Biochemist: The target is Cyclin-A2, and the binder is a 66-residue minibinder.
Target sequence: MTIVYSFSFQFLGELSLIDADPYLKYVPSVIAGAAFHLALQTVTGQSWPESLVQKTGYTLESLKPCLLDLQQTYLRAPQHAQQSIREKYKHAKYHGVSLLSPPDTLHA
Starting binder: QSFREILRKADRKNRKAVRKVKKAEKRGSSSRKIKRAVRIAEKVFKINLKKVMKEFLKVIKEYMNN
Every structure and every binding effect discussed here is computed, not measured. What is the net effect on binding when the starting design is altered to give the Arg15Tyr + Glu62Trp mutant? Arg15 is on the binder's helix 1 and Glu62 near the end of helix 2.

Structural biologist: No net effect is predicted, so the starting design stays the working design. Binder Arg15 lies against target Val27, and Tyr15 loses that contact. Glu62 forms a salt bridge with target Lys55, while Trp62 only rests against it. Elsewhere, binder Phe56 reaches Tyr58 and binder Tyr63 hydrogen-bonds to Gln46. Perhaps these gains offset the losses, but the pair can't show what each mutation does.

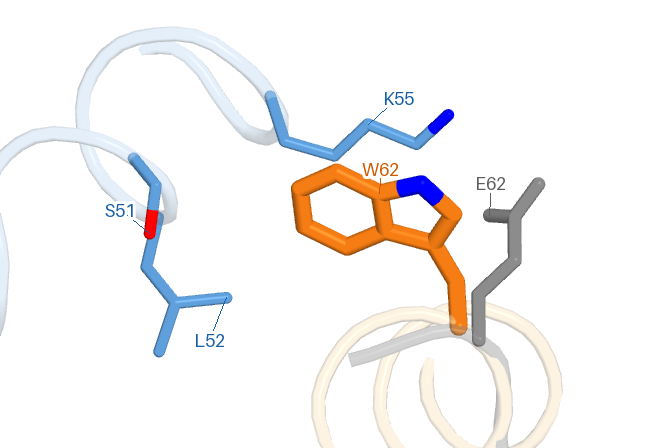
Close-up of Glu62Trp, with the old side chain in gray, the new one in orange, and target residues Ser51, Leu52 and Lys55 in blue. Each close-up shows one of several predicted models, with close polar atoms joined by dashes; the text counts only contacts that most of the models share.

Biochemist: Met53His + Lys61Glu, both on helix 2: good idea or bad idea for binding?

Structural biologist: Bad idea; binding is predicted to drop a long way, and the working design is unchanged. Met53 sits against target Phe9, Gln10 and Gly13. His53 keeps Phe9 and touches Ala32, but loses Gln10 and Gly13. Residue 61 only brushes Thr2, whether it is Lys or Glu. Histidine is more polar than methionine, which probably suits this mostly nonpolar patch less well, though the mutations weren't separated.

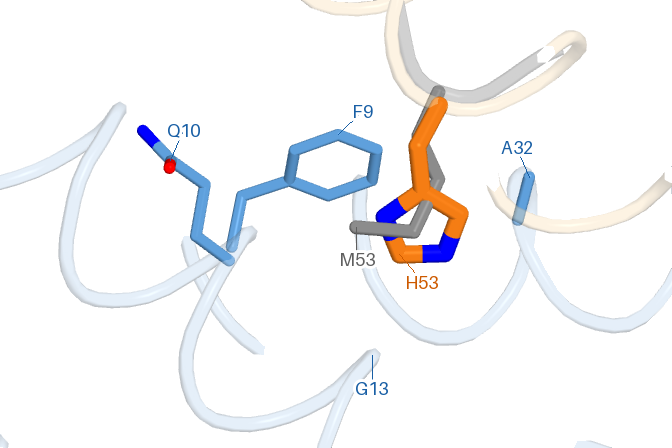
Close-up of Met53His, with target residues Phe9, Gln10, Gly13 and Ala32.

Biochemist: Would Leu7Phe + Leu57Tyr disrupt binding to the target? That is one mutation on each helix.

Structural biologist: Yes, binding is predicted to be weaker, so neither mutation is kept. Phe7 holds the same target neighbors as Leu7, Ser29 and Tyr58. Leu57 touches Ser6, Phe9 and Gln10, and Tyr57 loses Gln10. Binder Met64 also loses Met1. New contacts from binder Arg4 to the Lys55 backbone and from Phe56 to Trp48 don't rescue the mutant. The bulkier Tyr57 may fit less well, but Phe7 could share the blame.

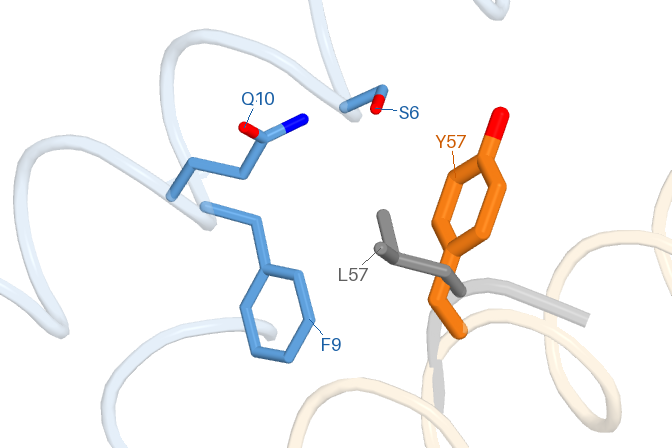
Close-up of Leu57Tyr, with target residues Ser6, Phe9 and Gln10.

Biochemist: Would Arg4Glu + Leu57Phe likely compromise the hold of the binder on the target? Residue 4 is near the start of helix 1.

Structural biologist: Yes, the model expects a weaker hold, and the working design stands. The Arg4 side chain hydrogen-bonds to the backbone of target Gln54, and Glu4 has no lasting contact. Phe57 keeps Ser6 but loses Phe9 and Gln10. Binder Ile60 and Met64 also lose Tyr5 and Met1, respectively, while Phe56 gains Tyr58. Reversing the charge at position 4 plausibly costs something, but so might Phe57.

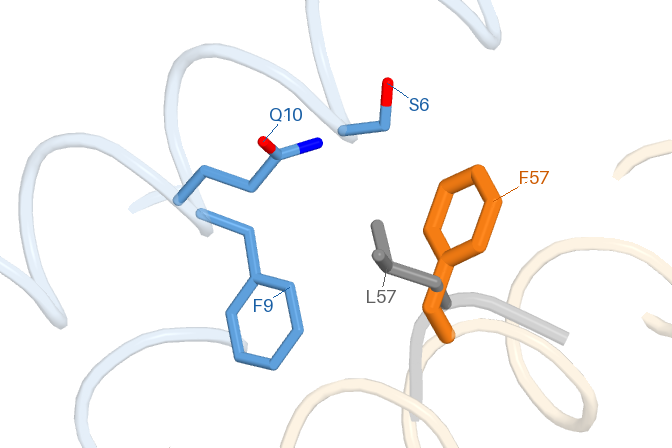
Close-up of Leu57Phe, with target residues Ser6, Phe9 and Gln10.

Biochemist: What's the likely effect of Tyr63Glu + Met64Phe, neighbors near the end of helix 2?

Structural biologist: Likely a gain in binding, by prediction, so both mutations are carried forward. Tyr63 rests against target Pro49 and Leu52, whereas Glu63 hydrogen-bonds to Ser51. Met64 touches Met1, Thr2 and Tyr5. Phe64 keeps Tyr5, adds Phe36, and makes a hydrogen bond to Thr2 through its own backbone. Binder Phe3 gains Lys55, and Phe56 exchanges Phe36 for Trp48. An aromatic ring at 64 may suit this nonpolar surface, but the pair doesn't divide the credit.

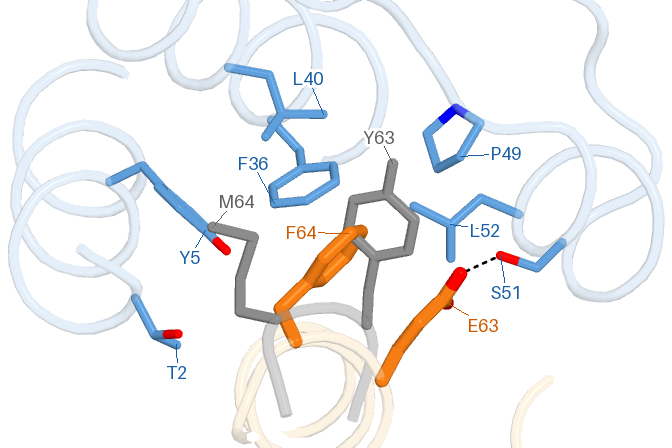
Close-up of Tyr63Glu and Met64Phe, with target residues Thr2, Tyr5, Phe36, Leu40, Pro49, Ser51 and Leu52.

Biochemist: If the binder carried Asp11Gln on helix 1, would its binding to the target get stronger?

Structural biologist: No, it is predicted to weaken severely, and Asp11 stays. The Asp11 side chain hydrogen-bonds to both the backbone and the side chain of target Ser29, and also touches Val27. Gln11 keeps only Val27. Binder Arg15 loses Val27 as well, and new contacts from Val52, Phe56 and Phe64 don't compensate. Since this mutation is alone, the loss traces to position 11. Glutamine's extra length probably spoils the fit with Ser29.

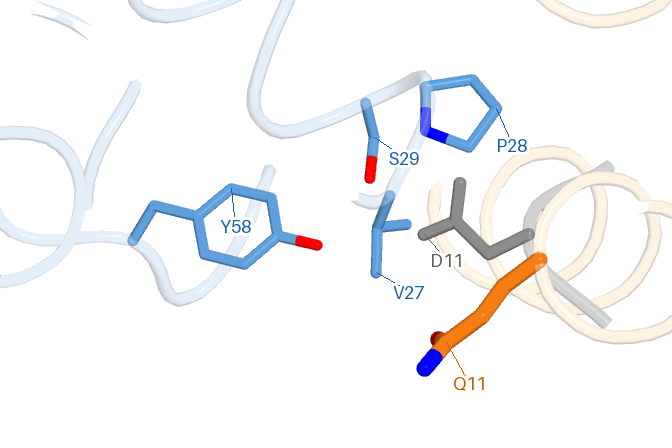
Close-up of Asp11Gln, with target residues Val27, Pro28, Ser29 and Tyr58.

Biochemist: What is the net effect on binding when the working design is altered to give the Asp11Asn + Ile60Met mutant?

Structural biologist: No net effect is predicted, and neither mutation is adopted. Asn11 keeps both hydrogen bonds to target Ser29 and the contact with Val27. Met60 keeps Ile60's neighbors, Tyr5, Phe9 and Phe36, and adds Ser6. Asparagine is about the size of aspartate but uncharged, so the negative charge at 11 seems dispensable, unless Met60 masks a small cost.

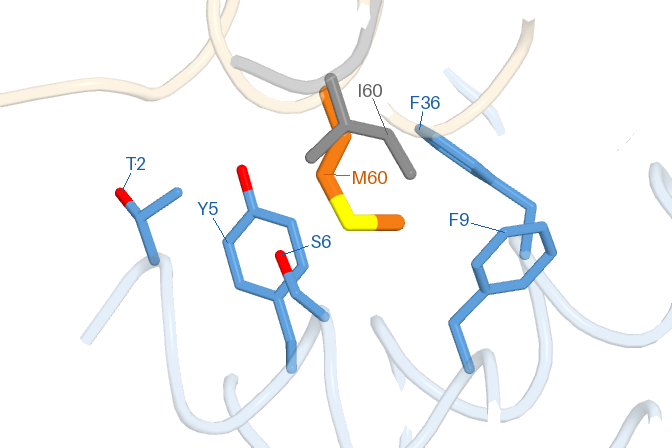
Close-up of Ile60Met, with target residues Thr2, Tyr5, Ser6, Phe9 and Phe36.

Biochemist: Leu49Phe + Met53Gln, one turn apart on helix 2: good or bad for binding?

Structural biologist: Bad; the prediction is weaker binding, and the working design holds its place. Leu49 lies against target Leu17, Pro28 and Ile31. Phe49 keeps only Ile31 of these, turning to Phe9, Gly13 and Ala32. Gln53 keeps Phe9 and Gln10 but loses Gly13, and binder Phe45 loses Leu24. A polar glutamine is probably a poor stand-in for methionine here, but the larger Phe49 may matter too.

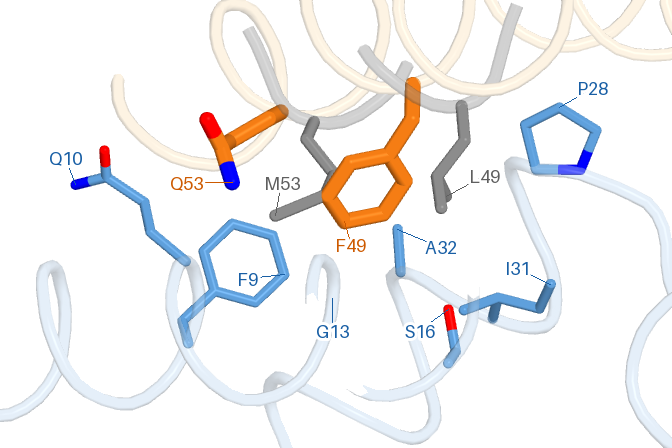
Close-up of Leu49Phe and Met53Gln, with target residues Phe9, Gln10, Gly13, Ser16, Pro28, Ile31 and Ala32.

Biochemist: Would Asp11Asn + Glu42Lys disrupt binding? Residue 42 is in the first half of helix 2.

Structural biologist: No, it is predicted to enhance binding, and both mutations join the working design. Asn11 again keeps its two hydrogen bonds to target Ser29. Glu42 only rests against Ala20, while Lys42 keeps that contact and adds a salt bridge with Asp21. Binder Phe64 trades Tyr5 for Pro49. The new attraction between opposite charges is a likely contributor. Asn11 brought no gain alongside Met60, which points toward Lys42 without proving it.

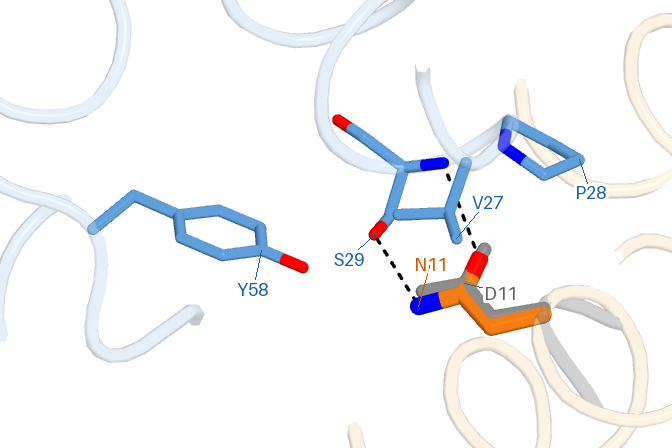
Close-up of Asp11Asn, with target residues Val27, Pro28, Ser29 and Tyr58.

Biochemist: Would Leu57Tyr + Glu63Pro likely compromise the binder's hold?

Structural biologist: Yes, a weaker hold is predicted, so both are dropped. Tyr57 actually gains hydrogen bonds to Gln10 and the backbone of Ser6, while still touching Ser6 and Phe9. Pro63, however, loses Glu63's hydrogen bond to Ser51 and touches nothing on the target. Binder Lys42 swaps its Asp21 salt bridge for a hydrogen bond to the Ile18 backbone. Proline tends to disrupt helices, which may contribute, but the pair leaves Tyr57's share unknown.

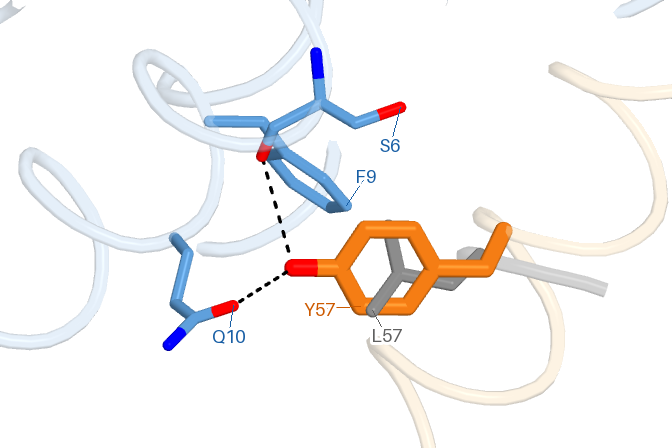
Close-up of Leu57Tyr, with target residues Ser6, Phe9 and Gln10.

Biochemist: What's the likely effect of Arg4Met + Asn11Asp, both on helix 1?

Structural biologist: Likely no real change, according to the prediction, so Arg4 and Asn11 remain. The Arg4 side chain hydrogen-bonds to the backbone of target Lys55; Met4 rests against Thr56 instead. Asp11 keeps both hydrogen bonds to Ser29. This fits the idea that Asp and Asn are nearly interchangeable at 11, being so close in size, although an effect of Met4 could be hidden in the total.

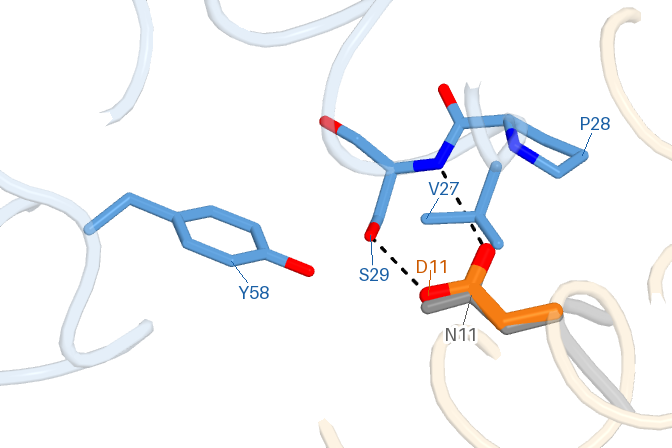
Close-up of Asn11Asp, with target residues Val27, Pro28, Ser29 and Tyr58.

Biochemist: If the binder carried Leu49Arg + Val52Ala on helix 2, would its binding get stronger?

Structural biologist: No, a large loss is predicted, and the working design is untouched. Arg49 gains a hydrogen bond to target Ser16 and keeps Leu17 and Ile31, but loses Pro28. Ala52 keeps Pro28 and loses Ser29. Further off, binder Arg4 and Lys42 lose their polar links to Lys55 and Asp21. Placing a charge among nonpolar neighbors is probably costly, and the smaller Ala52 may add to it.

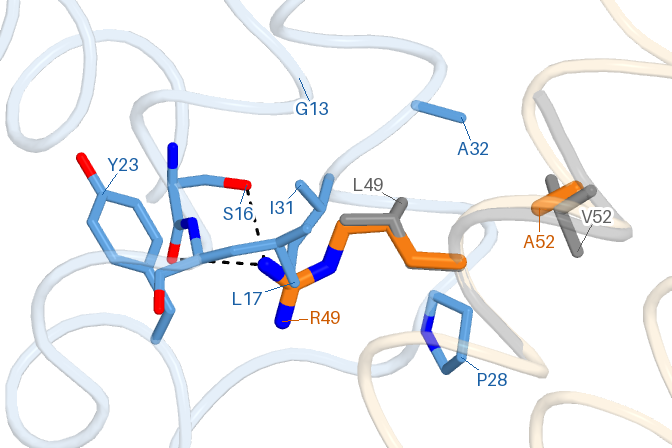
Close-up of Leu49Arg and Val52Ala, with target residues Gly13, Ser16, Leu17, Tyr23, Pro28, Ile31 and Ala32.

Biochemist: What is the net effect of the Ala41Ile + Phe45Val mutant, again on helix 2?

Structural biologist: A net loss in predicted binding, so Ala41 and Phe45 stay. Phe45 is surrounded by target Leu17, Ala20, Tyr23, Leu24 and Ile31. Val45 only grazes Leu17 and Leu24. Ala41's faint touch on Leu24 disappears with Ile41, and Lys42 loses its salt bridge with Asp21. Valine is probably too small to fill the space, though Ile41 can't be cleared.

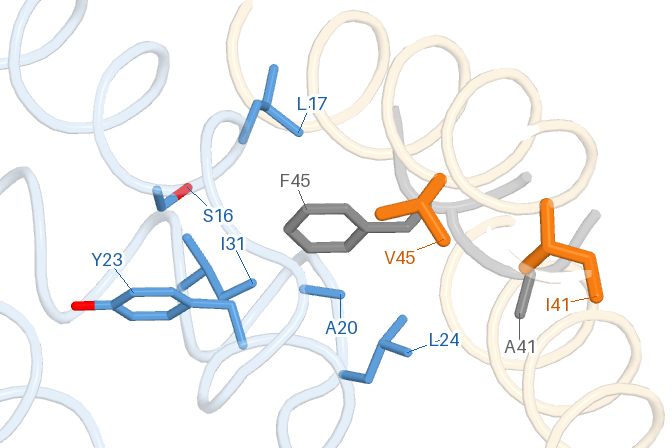
Close-up of Ala41Ile and Phe45Val, with target residues Ser16, Leu17, Ala20, Tyr23, Leu24 and Ile31.

Biochemist: And Phe45Trp + Leu57Arg: a good idea or a bad one?

Structural biologist: A bad one; binding is predicted to fall, and neither is kept. Trp45 keeps all of Phe45's target contacts and adds Ser16. Arg57 keeps Phe9 and Gln10 but loses Ser6. Binder Arg4 and Lys42 again lose their links to Lys55 and Asp21. The charge on Arg57 is a plausible problem beside Phe9, yet Trp45's contacts alone don't prove it harmless.

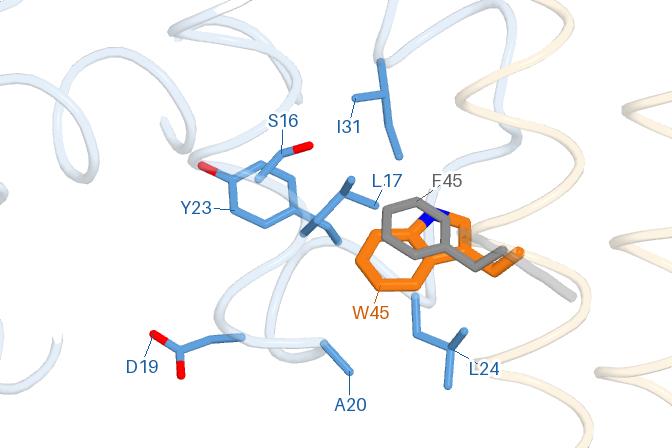
Close-up of Phe45Trp, with target residues Ser16, Leu17, Asp19, Ala20, Tyr23, Leu24 and Ile31.

Biochemist: Would Ala10Tyr + Leu57Phe disrupt binding? Ala10 is on helix 1.

Structural biologist: Yes, the model predicts weaker binding, and the working design carries on. Residue 10 makes only a marginal contact with target Pro28, as Ala or Tyr. Phe57 once more keeps Ser6 and loses Phe9 and Gln10. Binder Ile60 also loses Phe9, and Phe64 loses its backbone hydrogen bond to Thr2. Phenylalanine's bulk may fit poorly at 57, but Tyr10 is a large change too.

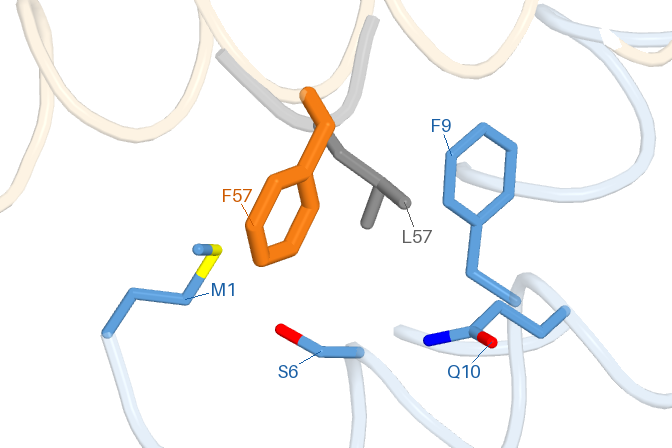
Close-up of Leu57Phe, with target residues Met1, Ser6, Phe9 and Gln10.

Biochemist: Would Phe64Leu on its own likely compromise the hold?

Structural biologist: Yes, the hold is predicted to weaken, so Phe64 stays. Phe64 lies against target Pro49 and Leu52, and its backbone hydrogen-bonds to Thr2. Leu64 has only Tyr5. Binder Lys42 also loses its salt bridge with Asp21, and Phe45 loses Ala20 and Leu24. With a single mutation, the loss belongs to position 64, where the smaller, non-aromatic leucine probably covers less surface.

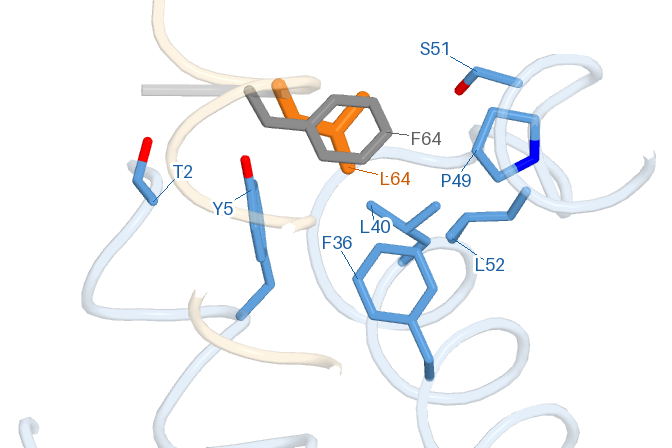
Close-up of Phe64Leu, with target residues Thr2, Tyr5, Phe36, Leu40, Pro49, Ser51 and Leu52.

Biochemist: What's the likely effect of Lys43Arg on helix 2?

Structural biologist: Likely no real change, by prediction, and Lys43 is retained. Neither side chain has a lasting contact with the target. Both are long and positively charged, so a neutral result is unsurprising.

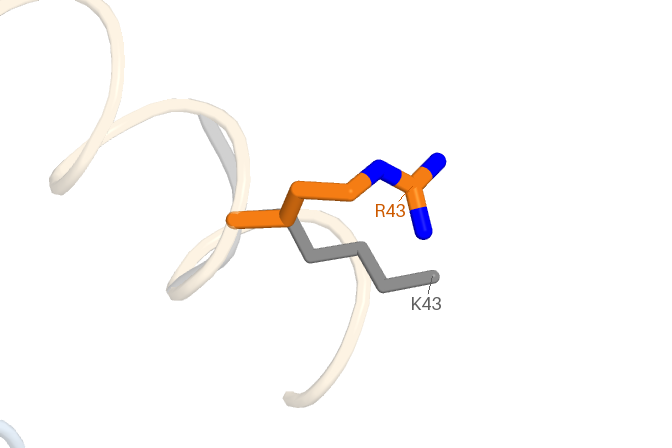
Close-up of Lys43Arg, with no target residue close enough to be drawn.

Biochemist: If the binder carried Phe45Leu, would its binding get stronger?

Structural biologist: Yes, stronger binding is predicted, and Leu45 enters the working design. It keeps target Leu17, Tyr23, Leu24 and Ile31, and exchanges Ala20 for Pro28. Around it, binder Ala41 gains Leu24 and Leu49 gains Ala32. Lys42 gives up its Asp21 salt bridge but hydrogen-bonds to the Ile18 backbone. Leucine is smaller than phenylalanine yet still nonpolar, which may let the helix settle better.

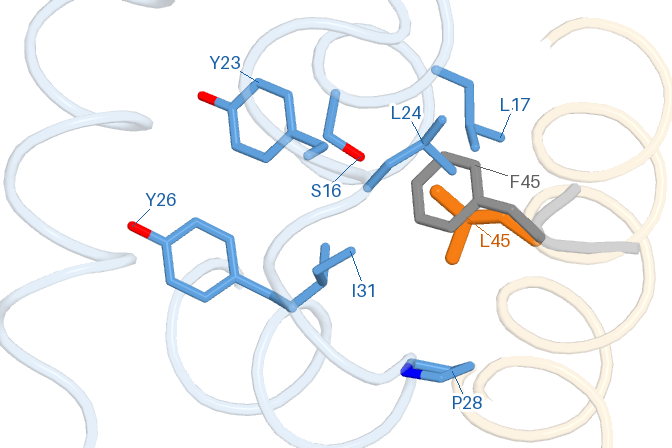
Close-up of Phe45Leu, with target residues Ser16, Leu17, Tyr23, Leu24, Tyr26, Pro28 and Ile31.

Biochemist: Which design ranks best overall?

Structural biologist: This one, with Asp11Asn, Glu42Lys, Phe45Leu, Tyr63Glu and Met64Phe. Its predicted binding is far better than the starting design's, and its interface is modelled with confidence.
Best design: QSFREILRKANRKNRKAVRKVKKAEKRGSSSRKIKRAVRIAKKVLKINLKKVMKEFLKVIKEEFNN

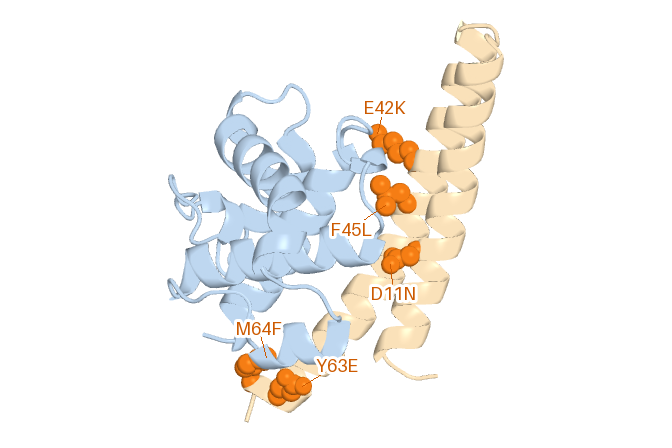
The whole complex, with Cyclin-A2 in pale blue, the binder in pale orange, and the side chains that differ from the start as orange spheres.

Biochemist: So what does this target want from a binder?

Structural biologist: The predictions favor a nonpolar stripe along helix 2, framed by a few polar contacts. At 45, leucine is favored over phenylalanine; valine and tryptophan appear only in weaker pairs. At 49, leucine suits Leu17, Pro28 and Ile31, and both pairs replacing it, with Phe or Arg, lose. Met53 suits Phe9, Gln10 and Gly13, and the pairs with His or Gln there also lose. Leu57 looks worth keeping: Tyr, Phe and Arg all come in losing pairs, though never alone.

At 64, an aromatic phenylalanine is favored, since leucine alone weakens binding. On helix 1, position 11 needs a short side chain that can hydrogen-bond to Ser29. Asp and Asn both manage it, while Gln costs a lot. Lys42 and Glu63 appear helpful near Asp21 and Lys55, respectively, though each arrived with a partner mutation. What to avoid, then, is charge or excess bulk within the nonpolar stripe, proline near the end of helix 2, and any change that gives up the Ser29 hydrogen bonds.